Mutating a nanobody against a HicB family antitoxin

The target was a type II toxin-antitoxin system HicB family antitoxin from Bacillota.

Target sequence: MKTLNDYMKMAYRMEIVEDKEEGGYVVSYPDLPGCITCGETIEAAVANAVDAKKAWIEAALEEEIEIHEPDNLEEDSGPFKLRIPRSLHR

Starting nanobody (VHH), numbered sequentially like the target: QVKLEESGGGLVQAGGSLRLSCAASGSTKAIRFIGWFRQAPGKEREFVADIWSFSGRTYYADSVKGRFTIYRDNYKNTVYLQMNSLKPEDTAVYYCNAPTLFYGYDYWGQGTQVTVSS

Predicted structure:
Amino acid sequence: MKTLNDYMKMAYRMEIVEDKEEGGYVVSYPDLPGCITCGETIEAAVANAVDAKKAWIEAALEEEIEIHEPDNLEEDSGPFKLRIPRSLHR
Amino acid sequence: QVKLEESGGGLVQAGGSLRLSCAASGSTKAIRFIGWFRQAPGKEREFVADIWSFSGRTYYADSVKGRFTIYRDNYKNTVYLQMNSLKPEDTAVYYCNAPTLFYGYDYWGQGTQVTVSS
């Protein structure tokens, strides 16, 4: 069984998008659905994203939620995986 | 499992102030943000404000910017919504909301009524 440390070593890609409306940057992990955070600078946003990844995986292990491993190949991200609004509605 | 309890609603005259509280308990480490939505009779539930867990950044609907302030305590257990310069249009049930970092896992409080009289 894989542990938190095993997952933290895996190459989960980040997507970083500048928020022109509110300022700052939004970071998401396409392969960890819902793992999204933000920061005022790229550096802060990435640091927050690493913390969010850890929290995501810890909680998934506790709740026995499936953890998808990162894709190894040139997978098309598709528009619905990109540019997720900062506040999630629906 | 997360539980959210709102408090602080009530009746207030236009121009007045109220402070709402949302206390989160349970498995809170995976919360993406805690925020407030409101729903007036016959209307869709609408976003008011949120505060993000890891960054601490805050976001507001245009209709409340400059009047409402969202903040949290040092332990991040309770989120507050300070509502100033209240208008009759702010009358609604206010719901605390805490989406998790997991797709499909989204928690809501029971709602607290805010009524702003002319």
């Amino acid at each position: 069984m894989k542990t938190l440390n095993d997952y933290m070593k895996m190459a989960y890609r980040m997507e970083i998008v500048e928020d022109k409306e509110e300022g700052g940057y939004v970071v998401s992990y396409p392969d960890l659905p819902g793992c999204i955070t933000c920061g005022e600078t790229i550096e802060a946003a990435v640091a927050n994203a690493v913390d969010a990844k850890k929290a995501w995986i810890e909680a998934a292990l506790e709740e026995e939620i499936e953890i998808h491993e990162p894709d190894n190949l040139e997978e098309d991200s598709g528009p619905f995986k990109l540019r997720i609004p900062r506040s999630l509605h629906r | 499992q997360v539980k959210l309890e709102e408090s602080g609603g009530g009746l207030v005259q236009a121009g007045g102030s109220l402070r709402l509280s949302c206390a989160a308990s349970g498995s809170t480490k995976a919360i993406r943000f805690i925020g407030w939505f409101r729903q007036a009779p016959g209307k869709e539930r609408e976003f008011v404000a949120d505060i993000w867990s890891f960054s601490g950044r805050t976001y507001y609907a245009d209709s409340v910017k400059g009047r409402f302030t969202i903040y949290r305590d040092n332990y991040k257990n309770t989120v507050y919504l300070q509502m100033n310069s209240l208008k009759p249009e702010d009358t609604a049930v206010y719901y605390c909301n805490a989406p998790t970092l997991f797709y499909g896992y989204d928690y809501w409080g029971q709602g607290t009524q805010v009524t702003v009289s002319s």

All structures and binding effects described here were predicted by computation, and none was measured in an experiment.

The first mutant, Phe54His in the nanobody's CDR2 loop, was a much poorer predicted binder than the starting design. Phe54 had rested against a target helix, touching Asn48, Asp51, Ala52 and Ala55, and with histidine there the complex could not be modelled reliably. Alanines offer a small nonpolar surface, which probably suited a phenyl ring better than a smaller, more polar imidazole. The starting sequence remained the working design.

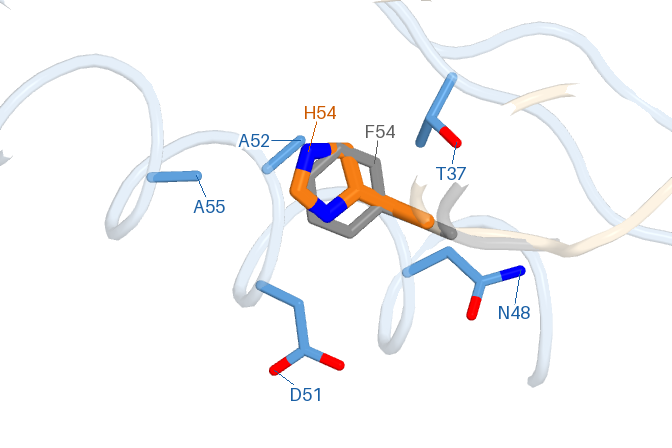
Phe54His beside target Asn48, Asp51, Ala52 and Ala55, with the old side chain in gray, the new one in orange and the target's residues in blue. Throughout, dashed lines are the polar contacts of just the one model drawn; only those that persist from model to model count as bonds in the text.

Leu101Tyr, in CDR3, gave a poorer predicted binder. The leucine had sat among target Cys35, Ala52 and Trp56, with its backbone hydrogen-bonded to Trp56. Tyrosine touched target Gly34, Cys35 and Trp56, but the nanobody shifted, pulling its Trp52 away from target Thr37 and Cys38 and breaking the salt bridge from its Lys29 to target Glu62. The ring may have been too bulky for the space.

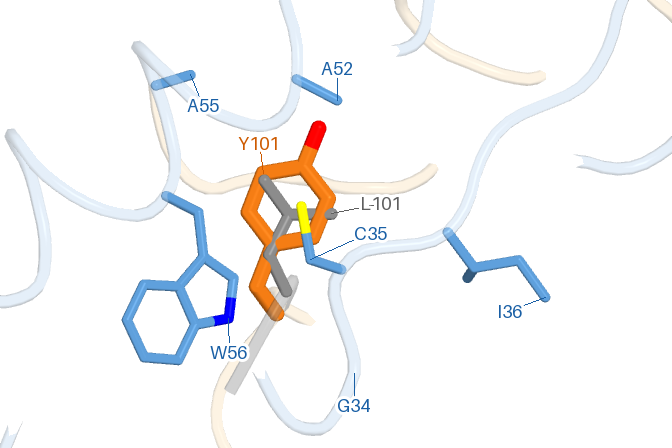
Leu101Tyr among target Gly34, Cys35, Ala52 and Trp56.

The CDR2 mutant Tyr59Val was also a poorer predicted binder. Tyrosine had lain against target Glu22 and Cys38, whereas valine, apparently too short, made no lasting contact. Nearby, the nanobody's Arg57 gained a salt bridge to target Asp19 but lost its hydrogen bond to Glu22 and its packing against Gly39, and the nanobody's Trp52 came off target Ile36.

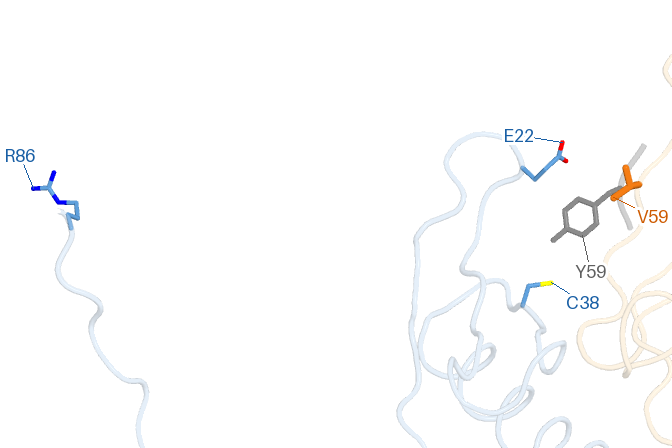
Tyr59Val with target Glu22, Cys38 and Arg86.

With Arg57Ile, in the same loop, the nanobody was about as good a predicted binder as before, and the mutation was not kept. Arginine had donated hydrogen bonds to the target backbone at Glu22, Gly23 and Gly39 while lying across Cys38, Gly39 and Glu40. Isoleucine preserved only the packing. The salt bridge from framework Lys65 to target Glu22 also disappeared, as did the contact between nanobody Tyr105 and target Ile65. Covering this stretch of target strand seemed to matter more than hydrogen bonding to it.

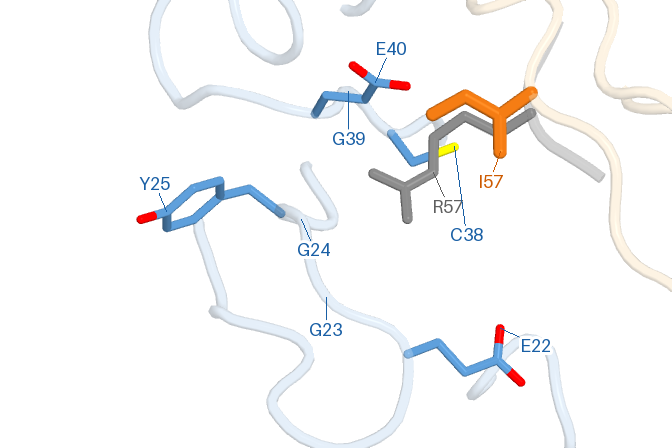
Arg57Ile alongside target Glu22, Gly23, Cys38, Gly39 and Glu40.

Ala30Gly + Phe54His produced a far poorer predicted binder. Ala30, in CDR1, had only grazed target Ala55 and Ala59, and the mutant had no dependable placement on the target. Since Phe54His had done the same alone, it was probably enough to explain the result, leaving the glycine's effect unknown.

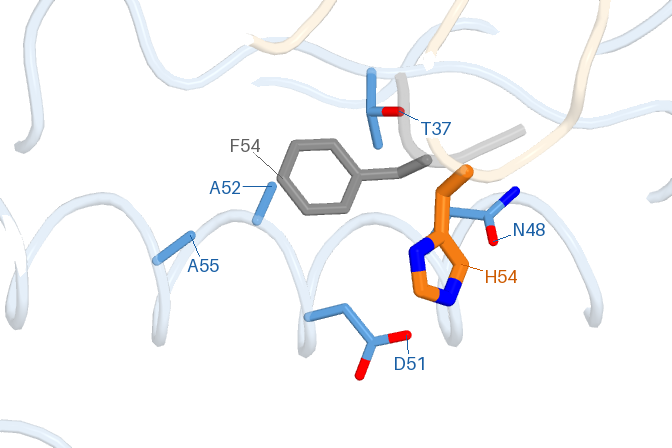
Phe54His near target Asn48, Asp51, Ala52 and Ala55, with the mutant overlaid on the earlier design's pose.

Tyr59Trp made the nanobody a poorer predicted binder. The larger ring still reached target Glu22 but no longer met Cys38. Elsewhere, nanobody Arg57 stopped packing against target Gly39, nanobody Leu101 left target Ala52, and the framework Lys65 salt bridge broke. An aromatic ring alone was evidently insufficient, perhaps because the broad indole could not sit as tyrosine had.

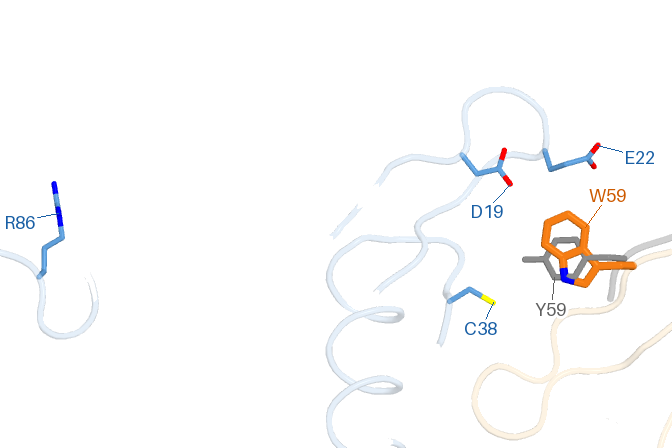
Tyr59Trp with target Asp19, Glu22, Cys38 and Arg86.

Tyr59His likewise yielded a poorer predicted binder. Histidine formed a hydrogen bond to target Glu22 in place of tyrosine's packing against Glu22 and Cys38. Again the nanobody lost the Lys65 salt bridge and the packing of its Arg57 on target Gly39. Valine, tryptophan and histidine had all disturbed neighbouring contacts, suggesting that tyrosine's shape helped seat this part of CDR2.

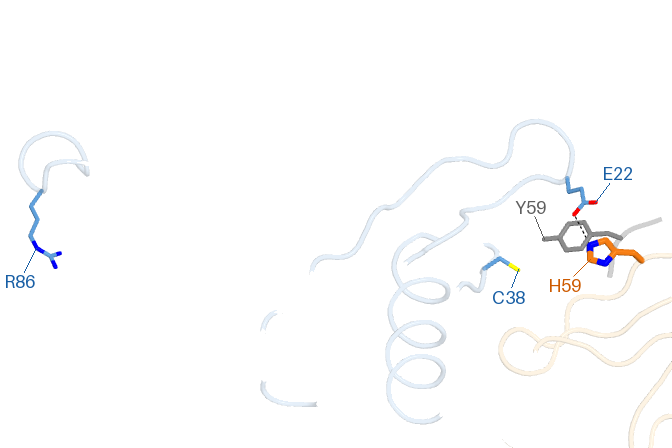
Tyr59His near target Glu22, Cys38 and Arg86.

Ile31Leu + Arg57Met was a better predicted binder and became the working design. Neither side chain at CDR1 position 31 made sustained contact with the target. Methionine at 57 gave up arginine's hydrogen bonds but still covered target Cys38, Gly39 and Glu40. The gain came despite nanobody Lys29 losing its salt bridge to target Glu62 and nanobody Tyr105 parting from target Ile65. A flexible, neutral side chain may have covered the strand without the cost of partly burying a charge, or Leu31 may have adjusted its loop from within. Neither mutation was tested alone, so the credit could not be divided.

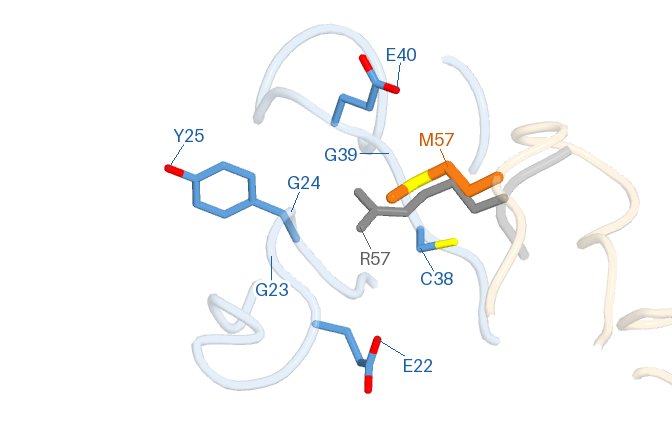
Arg57Met alongside target Glu22, Gly23, Cys38, Gly39 and Glu40.

Next came Arg32Trp + Tyr59Phe, a much poorer predicted binder than the new working design. Arg32, in CDR1, had hydrogen-bonded to the backbone of target Gly34. Tryptophan instead pressed against target Cys35, Ile36, Ala52 and Trp56, much of the surface used by nanobody Leu101, which lost its Ala52 contact and its backbone hydrogen bonds to Cys35 and Trp56. The nanobody shifted, its residue 59 moving from target Glu22 to Ser87 and Leu88, and its Phe33 and Trp52 meeting target Pro85. Competition between tryptophan and leucine was a plausible cause, although Tyr59Phe could have contributed.

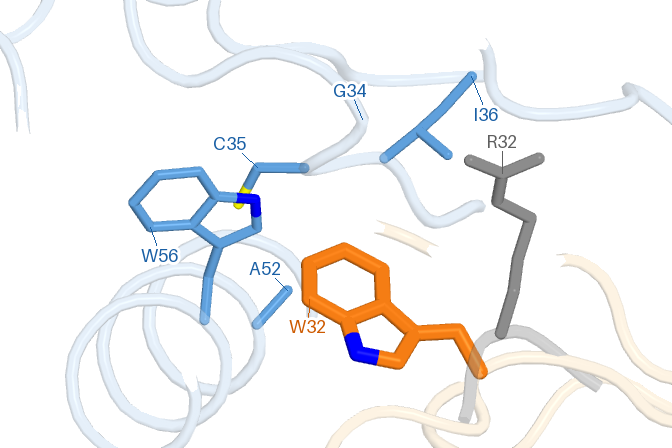
Arg32Trp among target Gly34, Cys35, Ile36, Ala52 and Trp56.

Lys29Met + Met57Arg, which paired a CDR1 change with the original residue at 57, gave a poorer predicted binder. The nanobody adopted a different pose. Its Lys29 had only brushed target Ala55 and Glu58, while Met29 lay against target Asp51. The restored arginine hydrogen-bonded to the backbone of target Glu21 instead of covering Cys38, Gly39 and Glu40. Losing that cover may have hurt, but the change of pose could not be assigned to either mutation.

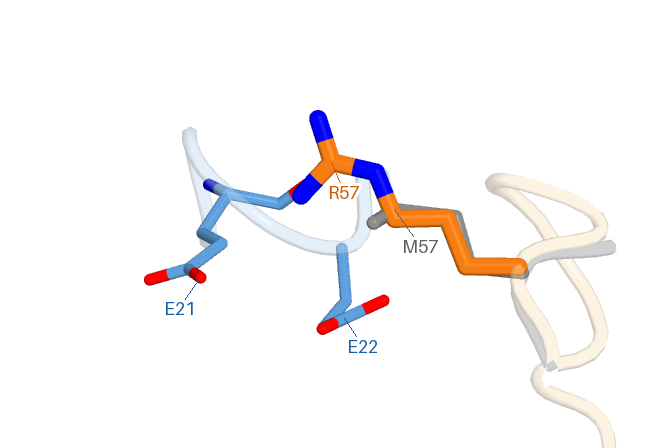
Met57Arg near target Glu21 and Glu22, with the old binder overlaid on the new pose.

Leu101Tyr, now made in the updated working design, resulted in a far poorer predicted binder. Leucine had fitted against target Ala52 and Trp56, with its backbone hydrogen-bonded to Trp56 and to the backbone of Cys35. With tyrosine, no convincing complex emerged. Seen in both backgrounds, the penalty pointed to a site better shaped for a branched aliphatic group than for a long, hydroxyl-tipped ring.

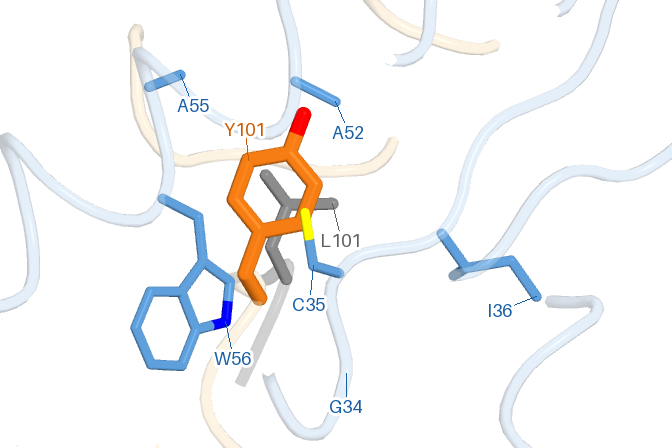
Leu101Tyr with target Cys35, Ala52, Ala55 and Trp56.

One position along CDR3, Phe102Asn was a poorer predicted binder. Phenylalanine had covered a hydrophobic patch of target Trp56, Ala59, Ala60 and Ile65, but asparagine merely skimmed Pro33 and Ile65. Nanobody Leu101 moved onto target Ala59 and Ala60, giving up Ala52 and its backbone bond to Cys35. A small polar amide was probably a poor match for this greasy surface.

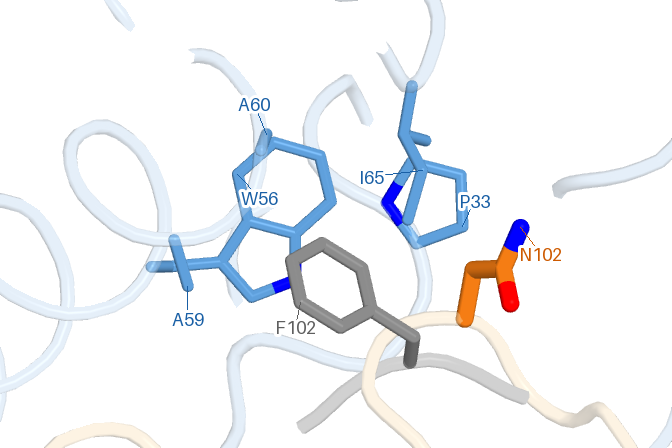
Phe102Asn beside target Pro33, Trp56, Ala59, Ala60 and Ile65.

Tyr103Leu, also in CDR3, was neither a better nor a poorer predicted binder to any clear degree, so tyrosine stayed. Both side chains lay against target Pro33 and Gly34. This target loop appeared to need some nonpolar contact at most, with no special demand for a ring or a hydroxyl.

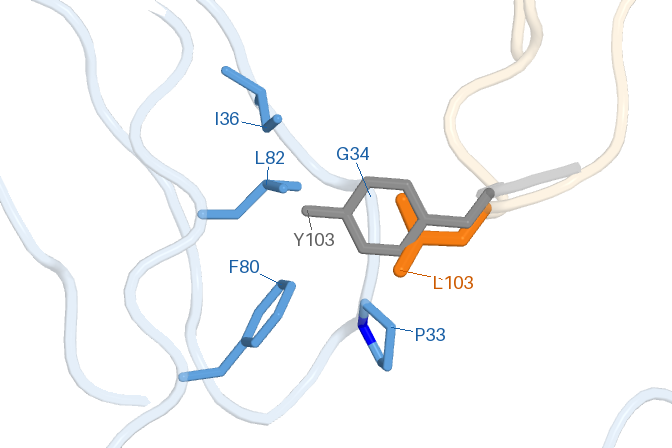
Tyr103Leu with target Pro33, Gly34, Ile36, Phe80 and Leu82.

Phe102Leu made a better predicted binder and was carried forward. Leucine kept contact with target Trp56, Ala59 and Ala60 but did not reach Ile65, which nanobody Tyr105 now picked up. Nanobody Ala30 also settled against target Ala55. In exchange, the nanobody lost the backbone bond from Leu101 to target Cys35 and the contact from Tyr103 to target Gly34. Taken with the asparagine result, this suggested that position 102 needed to be hydrophobic, and that a more compact side chain let its neighbours approach the target.

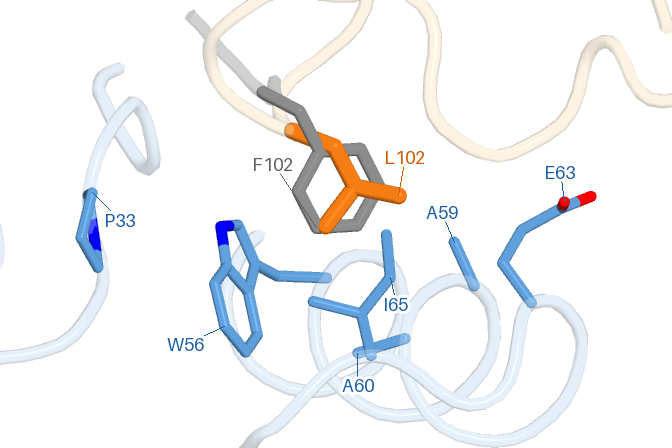
Phe102Leu beside target Trp56, Ala59, Ala60 and Ile65.

Back in CDR1, Arg32Asn left the nanobody a much poorer predicted binder. Arginine's hydrogen bond to the backbone of target Gly34 gave way to glancing contact with Gly34 and Ile36, and nanobody Ala30 came off target Ala55. Asparagine lacks arginine's reach and charge, and either may have mattered, but these modest contact changes did not fully explain so large a drop.

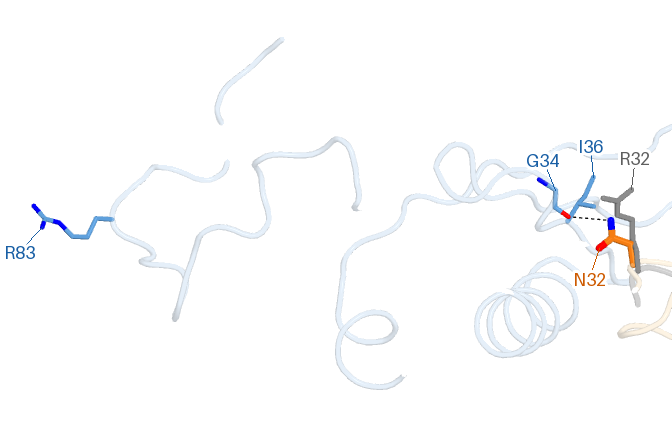
Arg32Asn near target Gly34, Ile36 and Arg83.

The neighbouring mutation, Phe33Leu, gave a better predicted binder and joined the working design. Neither residue touched the target consistently, so the effect was probably indirect, perhaps through the way the loops packed together. Nanobody Leu101 regained its backbone hydrogen bond to target Cys35, while nanobody Arg32 lost its bond to target Gly34. That Gly34 bond was therefore unlikely to be the whole reason arginine had been favored at 32.

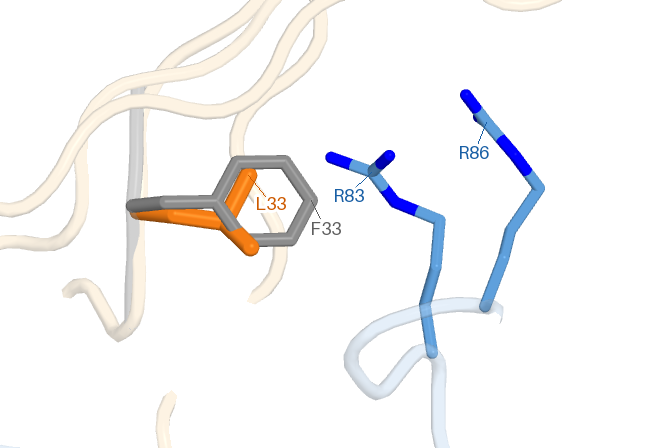
Phe33Leu with target Arg83 and Arg86.

Phe54His, repeated in this working design, again produced a far poorer predicted binder. The nanobody's phenylalanine had still been resting on target Asn48, Asp51, Ala52 and Ala55, and with histidine the nanobody could not be placed on the target with any certainty. The gains made elsewhere did not compensate, suggesting that a nonpolar ring against this helix was an anchor for the whole interface.

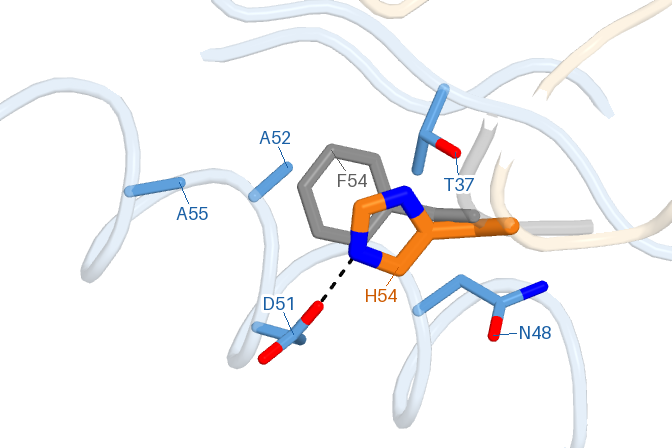
Phe54His with target Thr37, Asn48, Asp51, Ala52 and Ala55.

The best design overall carried Ile31Leu + Phe33Leu + Arg57Met + Phe102Leu. It was a far better predicted binder than the starting nanobody, and its interface was modelled with confidence.

Final sequence: QVKLEESGGGLVQAGGSLRLSCAASGSTKALRLIGWFRQAPGKEREFVADIWSFSGMTYYADSVKGRFTIYRDNYKNTVYLQMNSLKPEDTAVYYCNAPTLLYGYDYWGQGTQVTVSS

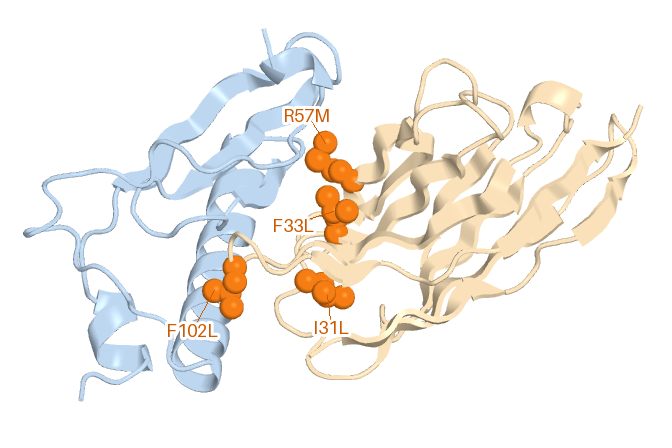
The whole final complex, with the target in pale blue, the binder in pale orange and the side chains that differ from the start as orange spheres.

The predictions favored a binder that covered the target's nonpolar surfaces with side chains of closely matched size. On the target helix, that meant phenylalanine at binder position 54, over target Ala52 and Ala55, and leucines at 101 and 102, around target Trp56. In the final model, the backbones of binder Leu101 and Tyr103 also hydrogen-bonded to target Cys35 and Pro33, respectively, although leucine had served about as well at 103.

Along the target's Ile36 to Glu40 stretch, binder Trp52, Ser55 and Met57 supplied packing, and position 57 did not appear to need a charge or side-chain hydrogen bonds. The predictions also favored keeping binder Arg32 beside target Ile36 and binder Tyr59 beside target Glu22. Behind the interface they favored leucine at binder position 33, and possibly at 31, where it was tested only together with Met57.

They disfavored polar replacements for hydrophobic contacts, such as histidine at binder position 54 or asparagine at 102, along with tyrosine at 101, asparagine at 32, and valine, tryptophan or histidine at 59. Across these mutants, hydrophobic fit was a better guide to predicted binding than any single hydrogen bond or salt bridge.